Designing a minibinder for 4-hydroxy-4-methyl-2-oxoglutarate aldolase

The target was 4-hydroxy-4-methyl-2-oxoglutarate aldolase from Actinomycetes, with this sequence: MTIHTADIYDQYGETLQSVSTPFESLGGEHHFHGPVRTVRCFEDNTVLKHLITMPGDGAVIVVDGGGSLACELMGGMMARTAAENNWTGVIVNGAVRDRHELATTPLGIKALGSNPRKSSKNGSGEQDVEVVFGGVTFRPGAIVYCDDDGILVRD

The site centred on a helical stretch from Thr46 to Thr53, followed by Met54 and Pro55. Nearby lay a helix carrying Met77 and Met78, a loop from Lys118 to Asp128, and Arg37 on a strand.

The starting binder had 65 residues in three helices: SVSPEDEELQLKIARLLSQLAKAMEEGDEERAAEVKEKIAVAYAKYAKTEENKKRYAQLAELMLS

Computed backbone of the complex, before any changes:
């Protein structure tokens, strides 16, 4: 069933959080929703890569990369792997790469932008912690709703 | 769904990633390289079917790229 965030907002109203910063829709799925898993990291995508290798069970990964656009946190191979492992989507407070490949991947993808420069692989970061960006707190187990209008979170 | 073997593999990978983070924090590049090799070996060890061989080879490539 295709969701529209405007309709979701009209239904639930002020019980929702709405992300106030612009995110680009970069994946092949422009409408997606699911339970939240989180990653907090800074210019190091090791933890995100590992989470992607686990079964997604329809969840959406919310990655707080600190808003850094200095390097990418997710490329085309990672996106294909996420789709193959039944992740519904990935929201990146940071940059991605391989836009043309991402556009044909059956995965929801939101990001601040893109950068071809690779991130570090030093094992730094945290999984399934609360993350805060765009005026919104993302808690593991909340539900996120996305389309081209934006990102809504229902606790 | 997750098989017991997938679960065992993912726990092993998580422990190896903790070792990697510690090695990098200490500046121990030789140990970091050893841990990365152990990650590749773990994926290879758990590749029992032709489908899992392909899958785990892709996951190893991802983790080590």
């Amino acid at each position: 069933m295709t969701i529209h965030t405007a309709d979701i907002y009209d239904q639930y109203g002020e019980t929702l959080q709405s992300v106030s910063t612009p995110f680009e829709s970069l994946g092949g799925e422009h409408h997606f929703h699911g339970p939240v898993r989180t990653v907090r990291c800074f210019e190091d995508n090791t933890v995100l890569k590992h989470l992607i290798t686990m079964p997604g069970d329809g969840a959406v990964i919310v990655v707080d990369g600190g808003g850094s656009l200095a390097c990418e946190l997710m490329g085309g191979m990672m996106a294909r792997t996420a789709a193959e492992n039944n992740w519904t989507g990935v929201i990146v407070n940071g940059a991605v790469r391989d836009r043309h490949e991402l556009a044909t991947t059956p995965l929801g993808i939101k990001a601040l932008g893109s950068n071809p420069r690779k991130s570090s692989k030093n094992g730094s970061g945290e999984q399934d912690v609360e993350v805060v960006f765009g005026g919104v707190t993302f808690r593991p187990g909340a539900i996120v709703y996305c389309d081209d209008d934006g990102i809504l979170v229902r606790d | 769904s997750v098989s017991p073997e997938d679960e065992e593999l993912q726990l092993k990978i998580a422990r190896l990633l903790s070792q990697l983070a510690k090695a990098m924090e200490e500046g121990d590049e030789e140990r970091a390289a050893e841990v990365k090799e152990k990650i590749a070996v773990a994926y290879a060890k758990y590749a029992k079917t032709e489908e899992n061989k392909k899958r785990y080879a892709q996951l190893a490539e991802l983790m080590l790229s």

Its first helix placed Gln10, Ile13 and Leu17 against target His50, while Leu59, Leu62 and Met63 on its third helix covered the area around target Lys49 and Thr53. All structures and binding outcomes here were computed, and none was measured. Each variant was built on and compared with the best design so far, called the reference.

The first variant combined Gln10→His and Met24→Leu, which left the predicted complex about as stable as before. Binder His10 kept glutamine's contact with target Met54 but lost its hydrogen bond to His50. Leu24 rested against target Asn122, as methionine had. The starting design remained the reference.

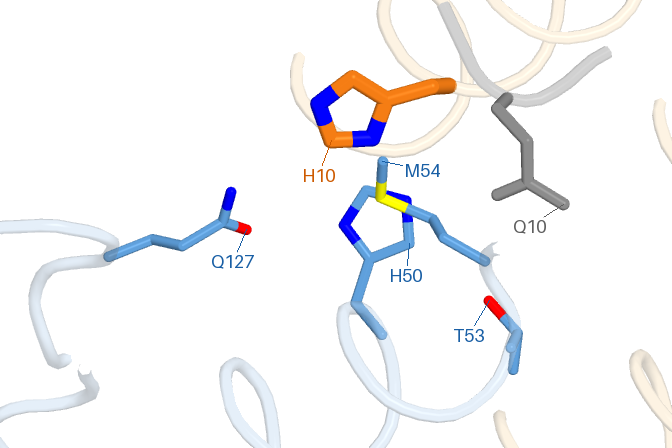
Binder Gln10→His with target His50, Thr53, Met54 and Gln127, showing the old side chain in gray, the new in orange and the target's residues in blue. Here and below, any dashes link polar atoms that lie close in one sampled model; a bond that most other predictions lack is treated as absent in the text.

With Glu61→Val and Met63→His in the third helix, the binder was predicted to outbind the reference by a wide margin. Glu61 had lacked a steady partner, and valine only grazed target Met77. Met63 had touched target Lys49, His50 and Thr53, whereas histidine kept just Lys49. The binder also shifted: Ile13 and Leu17 lost their contacts, while Glu7 gained a salt bridge to target Arg37, a hydrogen bond to Gln127 and contact with Met54. This new seating may explain the gain, though neither mutation was tested alone. Both were carried forward.

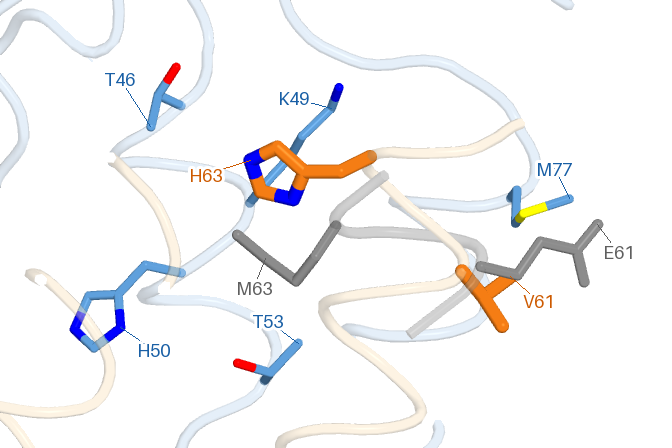
Binder Met63→His and Glu61→Val with target Thr46, Lys49, His50, Thr53 and Met77.

The Glu7→Lys and Gln10→Arg variant, modelled with the target, seemed a far weaker binder and had no reliable placement. In the reference, Glu7 paired with target Arg37, and Gln10 lay against His50 and Met54 while hydrogen bonding to Thr53. Lysine might have suited the nearby target Asp128, but it would also have put a positive charge beside Arg37, a plausible source of trouble.

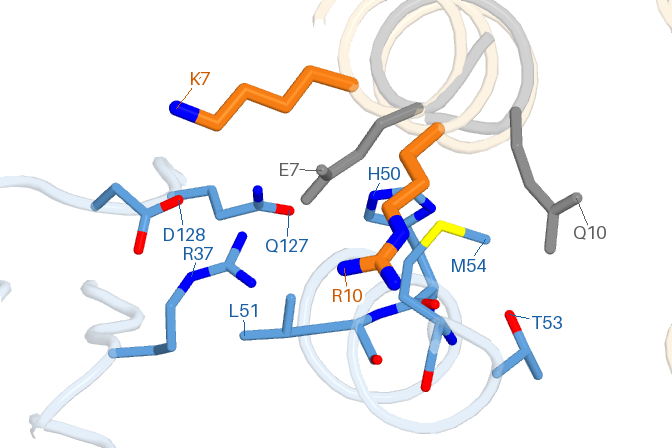
Binder Glu7→Lys and Gln10→Arg with target Arg37, His50, Thr53, Met54 and Asp128.

Between the reference and a variant carrying Leu62→Gln and Ser65→Asp, the better predicted binder was the reference, by far. Leu62 had nestled among target Ile52, Met77, Met78 and Lys49, while Ser65 touched Met77 and made a backbone hydrogen bond with Lys118. The variant's position was uncertain, but an amide and an acid would probably be costly to strip of water beside this greasy patch.

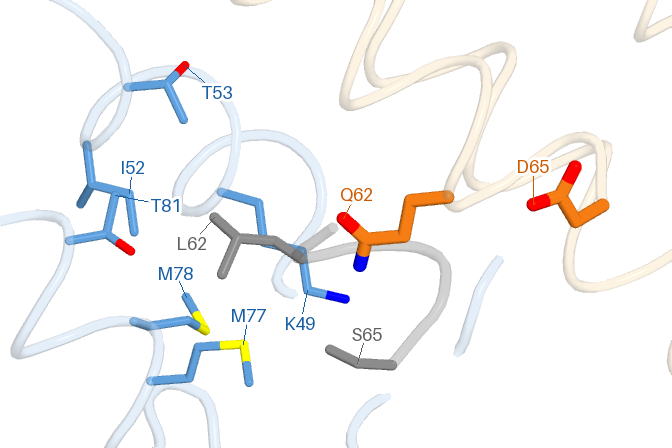
Binder Leu62→Gln and Ser65→Asp with target Lys49, Ile52, Met77 and Met78.

Per the model, Glu7→Ala with Ala14→Tyr probably lowered affinity sharply. No dependable complex emerged. Alanine could not reproduce Glu7's bonds to target Arg37 and Gln127, and tyrosine may have been too bulky where Ala14 had sat against target His50. Either change could have been responsible.

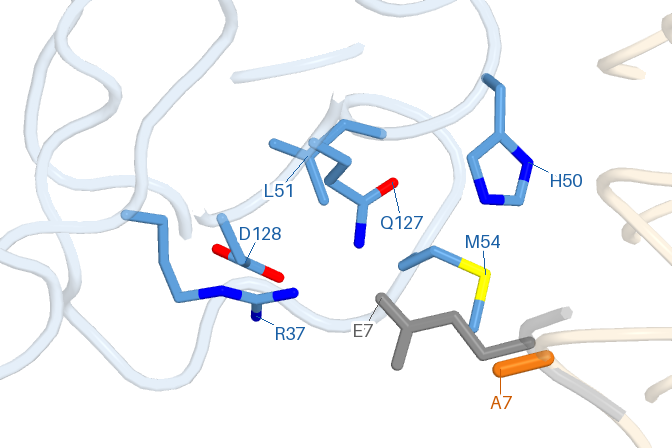
Binder Glu7→Ala with target Arg37, Met54, Gln127 and Asp128.

The computed outcome of Arg15→Tyr and Lys22→Asp was a greatly destabilized complex. Both original residues had held the target's loop, Arg15 by hydrogen bonding to the backbone of Gly123 and Gly125, and Lys22 to Asn122. The variant could not be placed with confidence, but a rigid ring and a short acid were likely poor substitutes for long, flexible hydrogen bond donors.

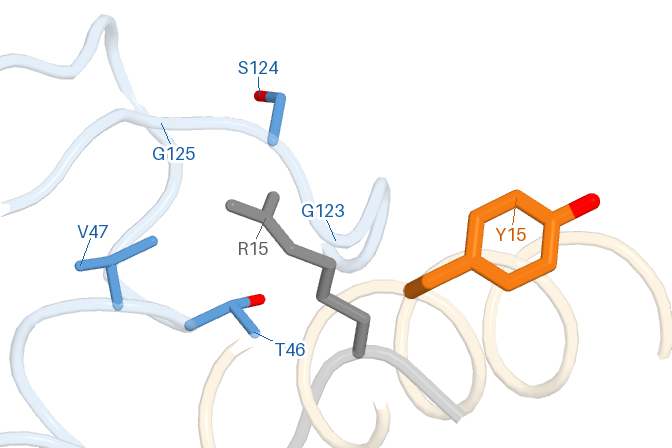
Binder Arg15→Tyr with target Thr46, Val47, Gly123, Ser124 and Gly125.

With Ala21→Gly and Leu62→Gln in place, the modelled binder fell far short of the reference and had no well-defined position. Glycine removed the methyl group at a contact with target Lys121 and may have loosened the first helix. Glutamine again put a polar group where leucine had met the target's methionines, which strengthened the suspicion about position 62 without isolating it.

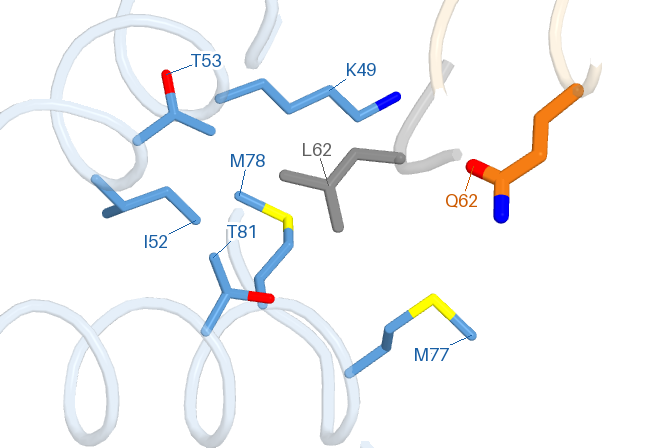
Binder Leu62→Gln with target Lys49, Ile52, Met77 and Met78.

Modelled in complex, the Glu25→His and Leu62→Phe variant looked much weaker, and where it bound was unclear. Histidine gave up the negative charge that Glu25 had used in a salt bridge with target Lys121. Phenylalanine kept position 62 hydrophobic, so any harm there more likely came from fitting a larger, flat ring between target Ile52, Met77 and Met78.

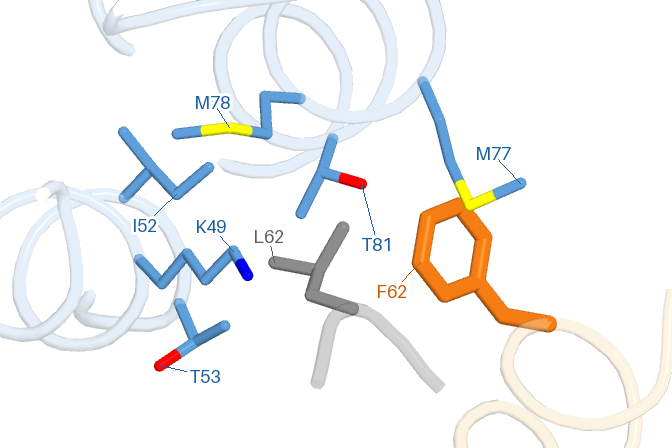
Binder Leu62→Phe with target Lys49, Ile52, Met77 and Met78.

Of the reference and the double charge reversal Arg15→Glu and Glu25→Arg, the prediction strongly preferred the reference. Neither new residue held a steady contact, so the bonds to target Gly123, Gly125 and Lys121 disappeared. Binder Lys22 also let go of Asn122, Ala14 of His50 and Gln10 of Met54. Glutamate cannot donate hydrogen bonds to backbone carbonyls, and arginine would repel lysine, so the first helix probably lost much of its grip.

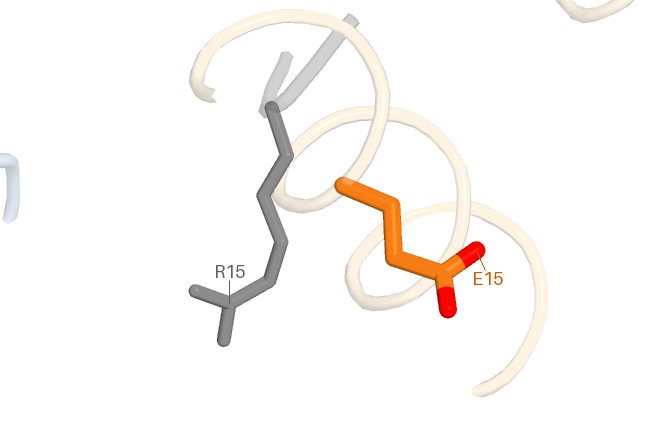
Close-up of binder Arg15→Glu.

According to the model, Ala21→Leu with Lys22→Asp probably cut affinity heavily. In the reference, these positions met target Lys121 and Asn122. The variant docked differently, with Leu21 against target Lys49, Met77 and Met78, and Asp22 in a salt bridge with Lys49. These contacts were chemically sensible, but they used the patch that binder Leu62 had occupied and apparently did not make up for the old arrangement.

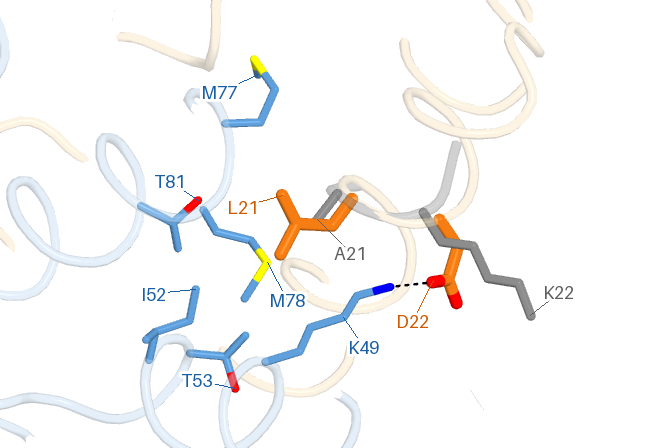
Binder Ala21→Leu and Lys22→Asp with target Lys49, Ile52, Met77 and Met78.

Gln10→Phe and Gln58→Leu together were predicted to destabilize the complex severely. Phe10 lay against target His50, Thr53 and Met54 but lost the hydrogen bond to Thr53. Leu58 traded a hydrogen bond with target Asn85 for contact with Thr53 and Thr81. Binder Arg55 and His63 gained some packing, while Ser65 came away from target Met77 and Lys118. The added packing seemingly did not repay the lost polar bonds.

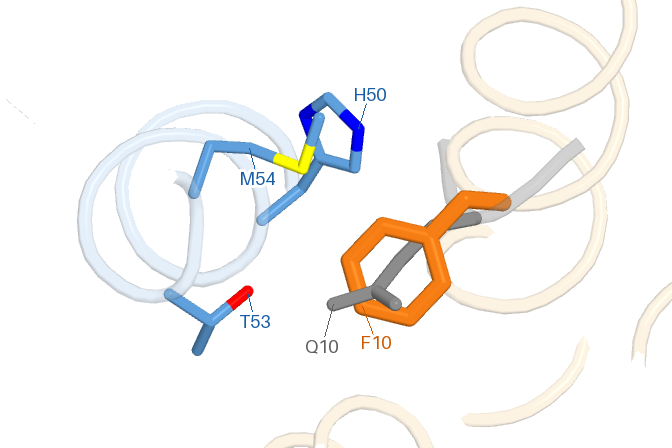
Binder Gln10→Phe with target His50, Thr53 and Met54.

Carrying Leu59→Gln and Leu62→Thr, the binder was expected to underperform the reference badly. Leu59 had covered target Lys49 and Thr53, next to Leu62 on the methionine patch. With no trustworthy placement to inspect, the likeliest reading was that two polar replacements, one of them shorter, removed too much of the third helix's hydrophobic face.

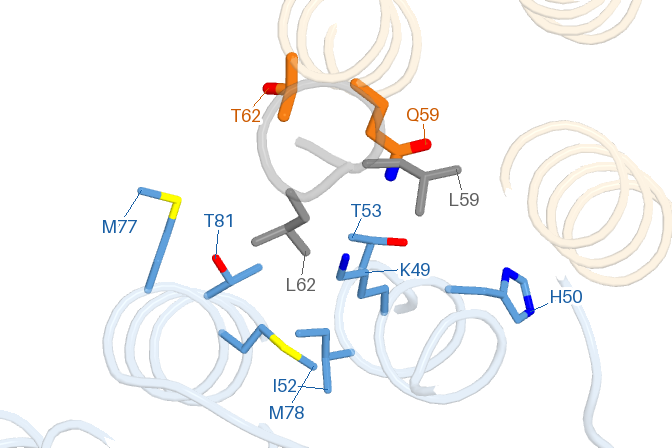
Binder Leu62→Thr and Leu59→Gln with target Lys49, Thr53, Met77 and Met78.

The Ser18→Ala and Arg31→Lys variant, modelled with the target, seemed a stronger binder. Ala18 stayed against target Thr46 despite losing serine's hydrogen bond, and binder His63 gained contact with the same threonine. Position 31, on the second helix, had no steady target contact before or after. Alanine's preference for helices and its easier burial may have helped, but the two effects were not separated. This variant became the reference.

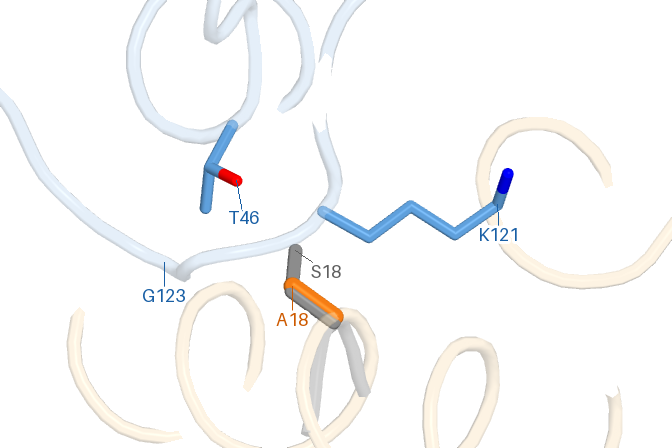
Binder Ser18→Ala with target Thr46, Lys121 and Gly123.

Between that reference and the Arg55→Phe and Gln58→Val variant, the reference was much the better predicted binder. Arg55 had hydrogen bonded to the backbone of target Thr53 and leaned on Pro55, whereas phenylalanine merely rested on Thr53. Val58 lost the bond to target Asn85 and scarcely reached Thr53, and binder Leu59 slipped off Lys49. This end of the interface appeared to need reach and polar tips.

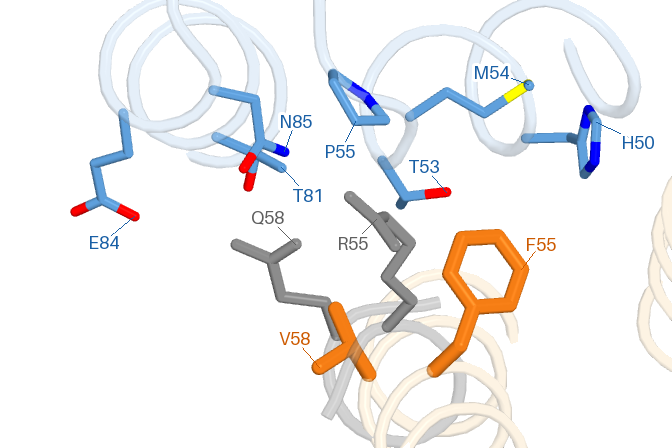
Binder Arg55→Phe and Gln58→Val with target Thr53, Pro55, Thr81 and Asn85.

Per the model, Arg15→Ile with Leu59→Glu probably reduced affinity greatly. Ile15 only brushed target Thr46 and Gly123, losing arginine's bonds to the loop backbone. Glu59 stayed on target His50 and Thr53 and added a hydrogen bond to His50, but left Lys49 despite their opposite charges. Binder Gln10 lost its own bond to His50 and Leu11 lost Val47, so the new bond was likely outweighed.

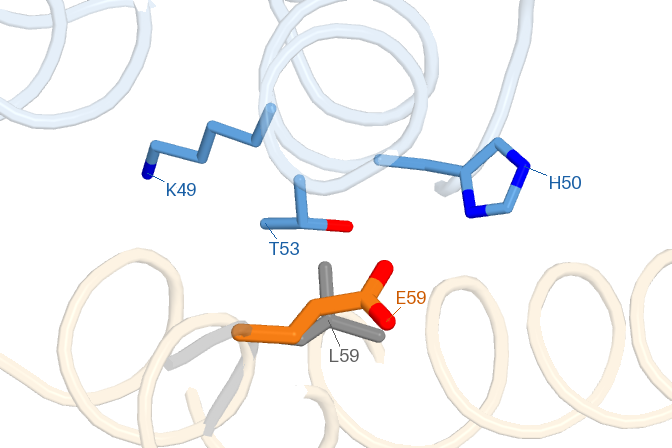
Binder Leu59→Glu with target Lys49, His50 and Thr53.

For Leu11→Ser and Arg55→Gln, the computed outcome was a far less stable complex. Leu11 had covered target Val47 and His50, while serine hardly met His50. Gln55 skimmed target Thr53, Met54 and Pro55 without arginine's backbone bond. Binder Gln58 gained contact with Thr53, but Glu7 lost Gln127 and Gln10 lost Met54. Both replacements may simply have been too short.

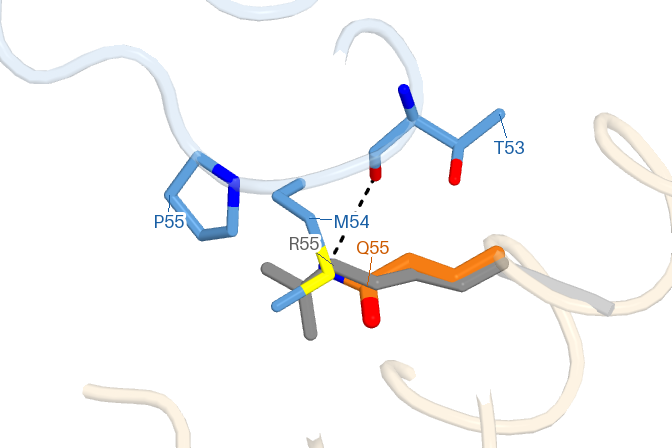
Binder Arg55→Gln with target Thr53, Met54 and Pro55.

The best design carried Ser18→Ala, Arg31→Lys, Glu61→Val and Met63→His, and was predicted to bind far better than the start, with a confidently modelled interface. Its sequence was: SVSPEDEELQLKIARLLAQLAKAMEEGDEEKAAEVKEKIAVAYAKYAKTEENKKRYAQLAVLHLS

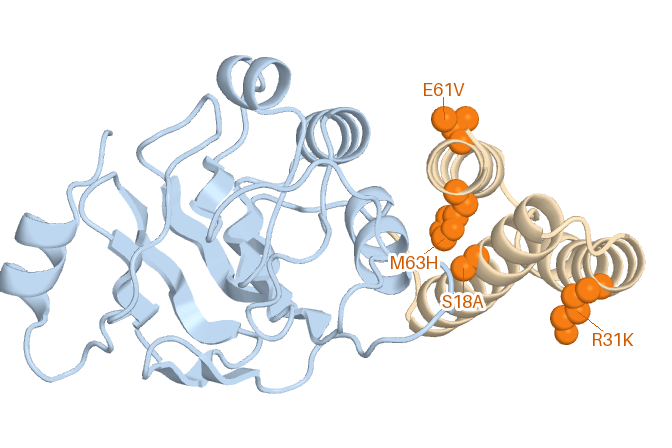
The final complex, with the target pale blue, the binder pale orange and side chains that differ from the start as orange spheres.

The predictions favored a hydrophobic centre edged with polar contacts. On the binder's third helix, that meant Leu62 against target Ile52, Met77 and Met78, Leu59 across Lys49, His50 and Thr53, and His63 beside Thr46 and Lys49. Arg55 and Gln58 supplied hydrogen bonds to the target's Thr53 backbone and Asn85.

On the first helix, they favored acids at 7 and 25 facing target Arg37 and Lys121, and long donors at 15 and 22 reaching the loop from Asn122 to Gly125. Gln10 bonded to target His50 and Thr53, although histidine was tolerated there in the starting arrangement. Leu11 covered target Val47, and alanines suited the close approaches at 14, 18 and 21.

The predictions disfavored reversing those charges, making the leucines polar, enlarging position 62, and trading long hydrogen bonding side chains for hydrophobic ones. Because every variant changed two residues, these preferences were best supported at positions that recurred with different partners, especially 15 and 62.